The target is the antirestriction protein ArdA from Bacillota, possibly a single domain of it.

Target sequence: MLEIFVTNLSKYNAGELVGKWLSLPMDEEELTAALEEIGGEEQFISDYETSLDLRIGEHEDVFALNEQAQEFEDLEDWEQDIVQAYLEAFGGDLQGALNKYDDCTFYPGMSLIDVAYEIVEDCYDLPEVAQRYFDYDAFARDLGYDGYVEVSNGVICAN

Starting minibinder sequence: SVERRLKAMAERGDPLSREVYELFLAIKDSPDDPERRAELLRRYIEALKALARSPAVRSPSRRRFILGAIHRAKQQLERLEQ

All structures and effects on binding described here come from computation, not from experiment.

The first variant, P60Q/R64L, alters helix 4 of the binder. P60 only grazes the target's D146, whereas R64 forms a salt bridge with D146, hydrogen-bonds to its backbone and rests against Y148. The variant ranks worse than the starting design, which remains the parent. No reliable binding arrangement emerges, plausibly because leucine cannot pair with an acidic side chain, although the two changes are not separated.

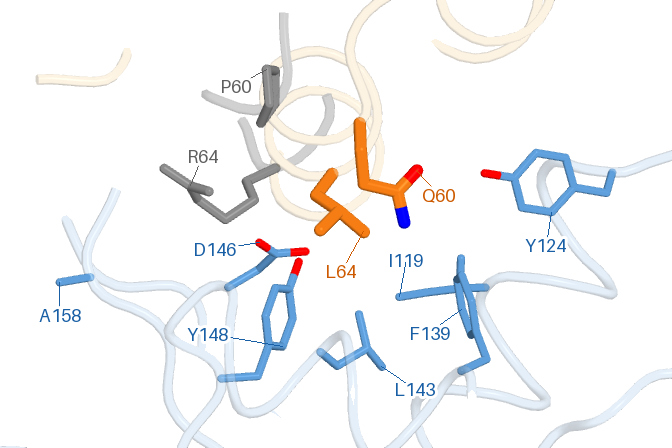
P60Q/R64L near target residues D146 and Y148, with old side chains in gray, new ones in orange and the target's residues in blue. Dashes in these pictures mark polar contacts in a single prediction; the text follows the consensus of the predictions, so the two can differ.

R37S replaces a helix 3 arginine that has no lasting contact with the target. The prediction is essentially unchanged, and the parent stays. Serine makes no steady contact either, as suits a position away from the interface.

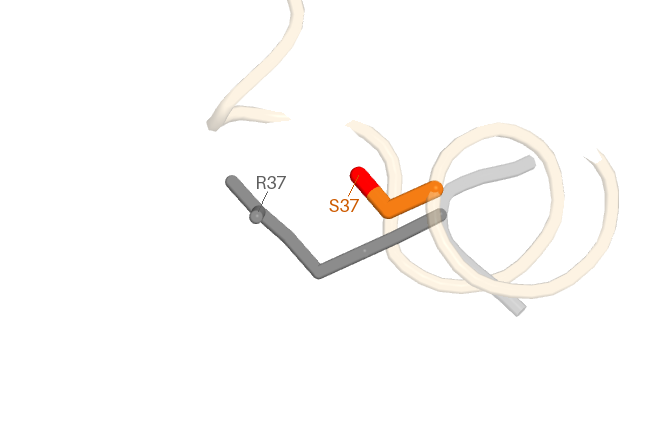
R37S, with no target residue close enough to be drawn.

In A52T/R64E/L67F/G68L, the binder's R64 is replaced along with L67, which lies against the target's I119 and C123, and A52 and G68, which brush the target's C123 and T105 respectively. This variant comes out behind in the prediction and cannot be placed with confidence. Glutamate may be repelled by the target's D146, and the larger side chains may crowd the interface.

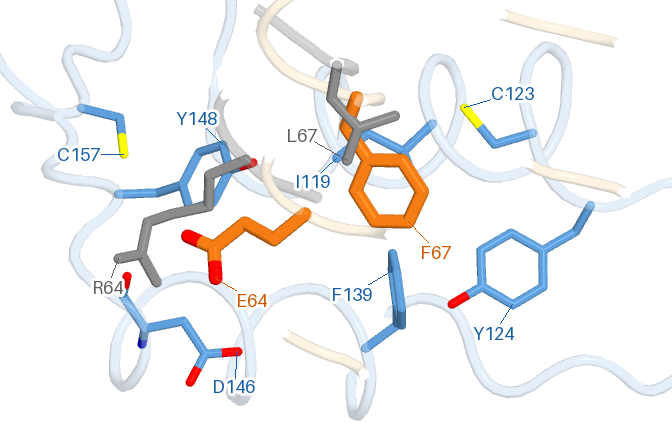
R64E and L67F near target residues I119, C123 and D146.

G68A/R72Q changes helix 4 residues that lightly touch the target's T105 and C104, respectively. The result is expected to be a weaker binder. Both new side chains remain marginal, skimming the target's T105 and N159, while the binder's A52 settles against C123 and its R53 hydrogen-bonds to the backbone of E121. These contacts do not explain the decline.

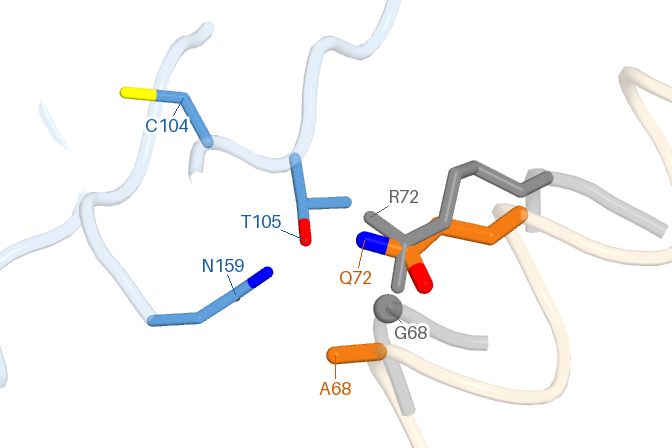
G68A/R72Q with target residues C104, T105 and N159.

G68L alone puts a branched hydrocarbon in place of the glycine beside the target's T105. It ranks worse. The binder adopts a different pose, in which L68 meets the target's I119, L143, D146 and Y148. Leucine probably fits poorly in the original arrangement, and its new contacts apparently do not compensate.

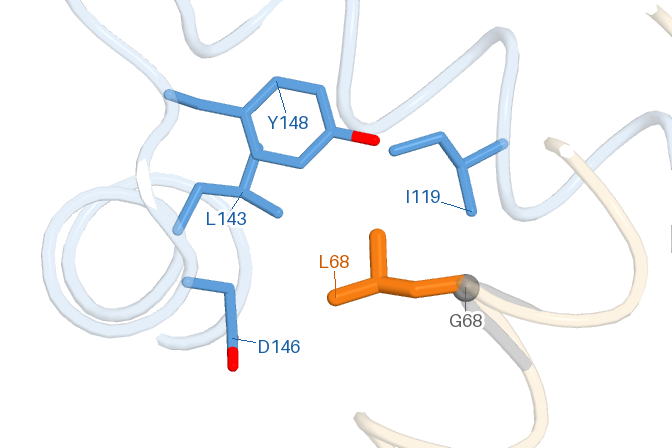
G68L with target residues I119, L143, D146 and Y148, the old binder laid onto the new pose.

H71F replaces a helix 4 histidine that sits against the target's T105 and Y107 and hydrogen-bonds to E118 and the F106 backbone. The variant is expected to be a stronger binder and becomes the parent. F71 gives up those hydrogen bonds and nestles against the target's Y107, P108 and M110. Elsewhere, the binder's I70 gains contact with D122 as its K49 loses a salt bridge there. The aromatic, proline and methionine side chains form a largely nonpolar patch, which likely suits phenylalanine better than histidine.

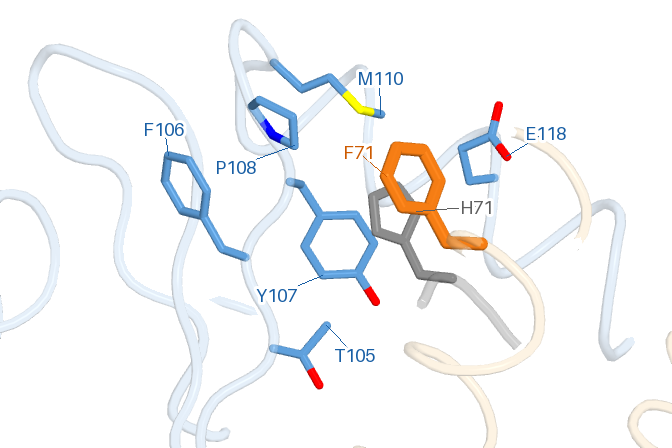
H71F with target residues T105, Y107, P108, M110 and E118.

S1G/K7R/P60R/R64L follows. In the parent, S1 grazes the target's D102 and D103, K7 has no steady partner, and P60 just reaches D146. R64 hydrogen-bonds to the backbones of the target's D146 and A158 and leans on Y148 and C157. In the prediction, the variant comes out behind. R60 forms a salt bridge with the target's D146, and L64 lies against I119, L143 and D146, while G1 and R7 add little. A positive charge at 60 may be no substitute for the arginine's hydrogen bonds at 64.

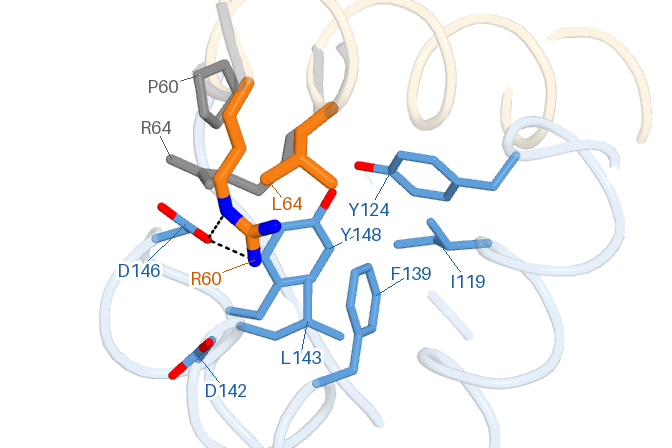
P60R and R64L with target residues I119, L143 and D146, the old binder laid onto the new pose.

R64K/F71R/R72K/K74A alters helix 4 at R64, by the target's D146; at F71, on the nonpolar patch; at R72, just touching the target's C104; and at K74, which forms salt bridges with the target's E118 and D122. It ranks worse than the parent. K64 keeps the backbone hydrogen bonds, R71 pairs with the target's E118, and K72 bonds to the backbones of D102 and C104. However, R71 no longer covers P108 or M110, and A74 has no stable contact. Those losses may outweigh the new polar interactions.

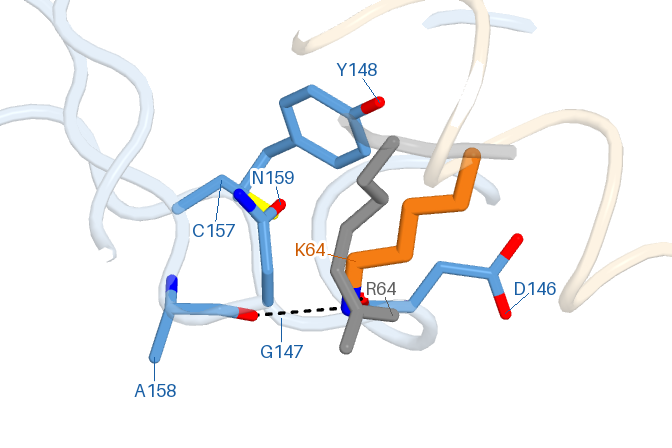
R64K with target residues D146, Y148, C157 and A158.

R53K/L67A changes the helix 3 arginine that hydrogen-bonds to the backbone of the target's D122 and the helix 4 leucine resting on I119 and C123. This variant ranks far better and is carried forward as the parent. K53 lies along the target's C123, Y124 and D125, and A67 retains I119. The binder's A52 and R63 now meet C123, and its K49 regains the salt bridge with D122, although its R64 loses the bond to the D146 backbone. A smaller residue at 67 may let both helices settle around the target's C123, but neither change is tested alone.

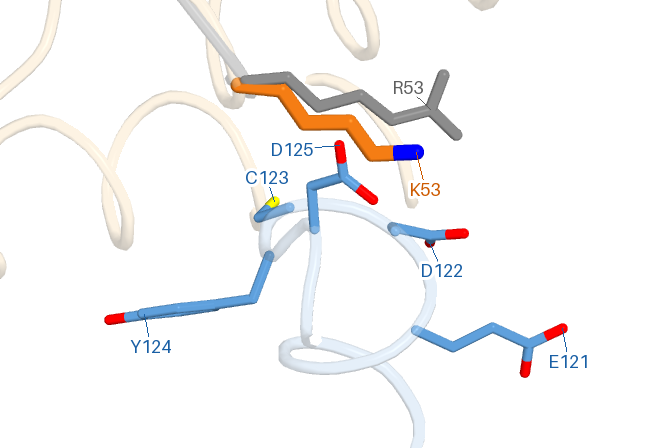
R53K with target residues D122, C123, Y124 and D125, the old binder laid onto the new pose.

I70N/F71I/Q75K/R79M alters the far end of helix 4. In this parent, I70 contacts the target's D122, F71 covers the patch around Y107, Q75 hydrogen-bonds to the F106 backbone, and R79 rests on the target's W78. A much weaker binder is expected, and the prediction finds no dependable pose. Isoleucine lacks the flat ring that probably suits the patch, though any of the changes could contribute.

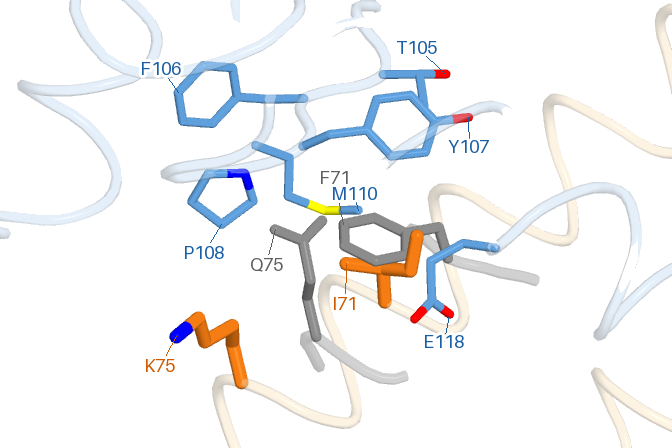
F71I and Q75K near target residues F106, Y107, P108 and M110.

V2I slightly enlarges a helix 1 residue that brushes the target's N159. It ranks about level with the parent and is not kept. Isoleucine makes the same glancing contact, so the extra carbon seems to add little here.

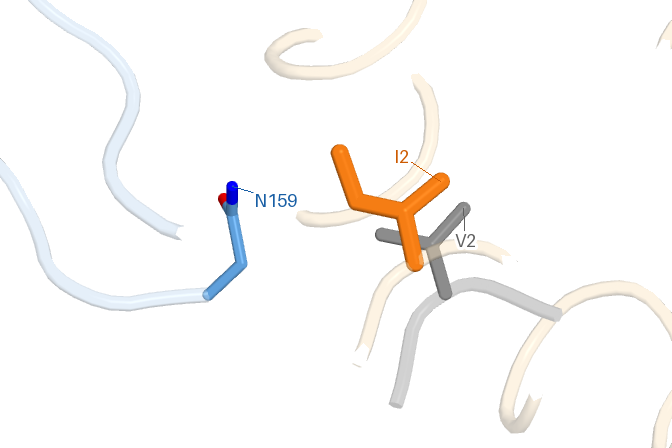
V2I with target residue N159.

A67W substitutes the largest amino acid for the alanine against the target's I119. The variant comes out far behind in the prediction. W67 reaches the target's I119, C123, Y124 and F139, but the binder's K53 loses Y124 and its R63 loses both C123 and Y124. Despite polar gains at the target's D125 and D146, the ring appears to displace useful neighbours. This isolated change suggests that position 67 is best kept small.

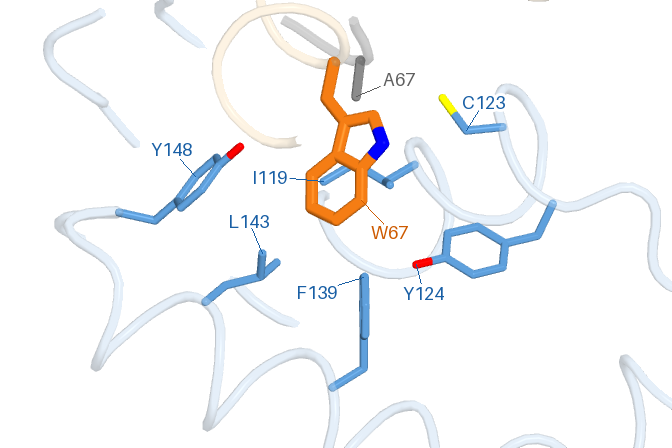
A67W with target residues I119, C123, Y124 and F139.

A52L/A67K/I70A/K74L replaces the binder alanines on the target's C123 and I119, the isoleucine on D122, and the lysine bridging E118 and D122. It ranks far worse, with no trustworthy placement on the target. Crowding at both alanine sites and removal of the salt bridges are plausible causes that cannot be told apart.

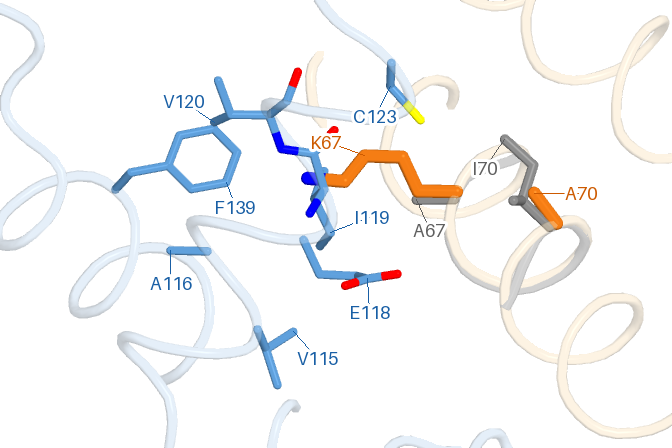
A67K and I70A near target residues E118, I119 and C123, the variant laid onto the earlier design's pose.

In P60V/R64E/K74Q/R79H, the outgoing proline has no steady contact, R64 pairs with the target's D146, K74 with E118 and D122, and R79 lies on the target's W78. The variant is expected to be a much weaker binder. V60 skims the target's Y124 and H79 stays on W78. E64 gains a backbone hydrogen bond with Y148 but brings its negative charge close to D146, and Q74 only grazes D122. Losing salt bridges while introducing repulsion probably accounts for much of the decline on this acidic surface.

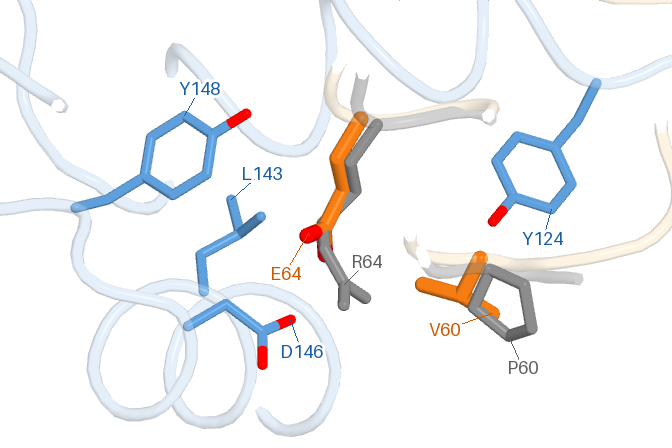
P60V and R64E with target residues Y124, L143, D146 and Y148.

V2I/P60Q/F65T/G68N changes V2, which brushes the target's N159; P60 and F65, which lack steady contacts; and G68, which lightly touches the target's T105 and Y107. It comes out ahead in the prediction and becomes the parent. N68 fits against the target's T105 and Y148 and hydrogen-bonds to Y107, Y148 and N159. Q60 hydrogen-bonds to Y124, I2 sits more firmly on N159, and T65 remains uninvolved. An amide can both donate and accept hydrogen bonds, which may explain why asparagine suits position 68 where alanine and leucine appear not to. V2I alone was neutral, so the new amides are the likelier contributors, though neither is isolated.

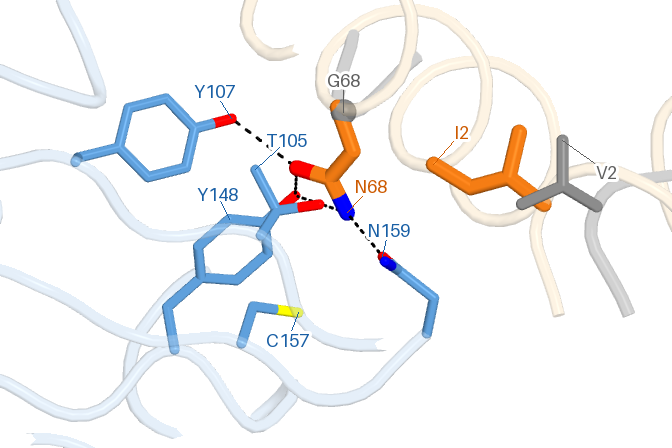
G68N and V2I with target residues T105, Y107, Y148 and N159.

S17G/R72E replaces a helix 2 serine without steady contacts and an arginine that lies on the target's T105 and hydrogen-bonds to the backbones of D102 and C104. The ranking hardly moves, and the parent is retained. G17 stays out of contact, while E72 rests on and hydrogen-bonds to the target's T105. The binder's Q75 trades its bond to the F106 backbone for contact with P108. These exchanges may roughly cancel.

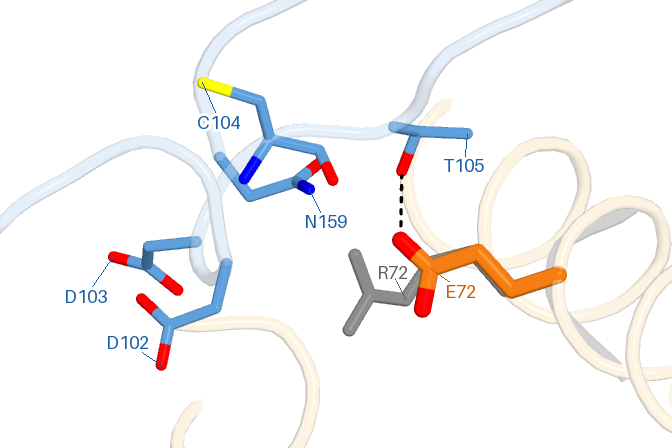
R72E with target residues D102, C104 and T105.

The best design overall carries V2I/R53K/P60Q/F65T/L67A/G68N/H71F. It ranks far better than the start, and its interface is predicted with confidence.

Final sequence: SIERRLKAMAERGDPLSREVYELFLAIKDSPDDPERRAELLRRYIEALKALAKSPAVRSQSRRRTIANAIFRAKQQLERLEQ

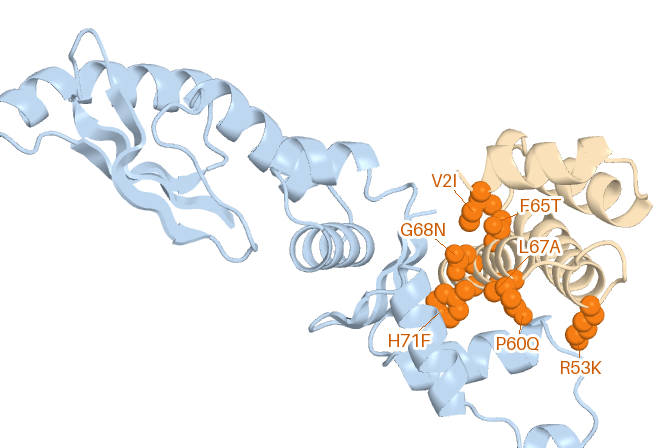
The final complex, with the target in pale blue, the binder in pale orange and side chains that differ from the start as orange spheres.

Against ArdA, the predictions favor an interface carried by helix 4 with support from helix 3. They favor phenylalanine at binder position 71, over the target's Y107, P108 and M110, and a small residue at 67, against I119. The binder's A52, K53 and R63 gather around the target's C123. Positive side chains meet the target's acids: R64 pairs with D146, K74 with E118 and D122, and K49 with D122. Every variant replacing R64 or K74 ranks worse, although always alongside other changes. Amides at binder positions 60 and 68 appear well suited to hydrogen bonding with the target's tyrosines, while positions 17, 37 and 72 seem tolerant.

The predictions disfavor bulk at 67, leucine at 68 and, less certainly, a negative charge at 64 or loss of the aromatic ring at 71. A larger side chain can reach more of the target and still lower predicted binding, probably because it disturbs the fit of its neighbours.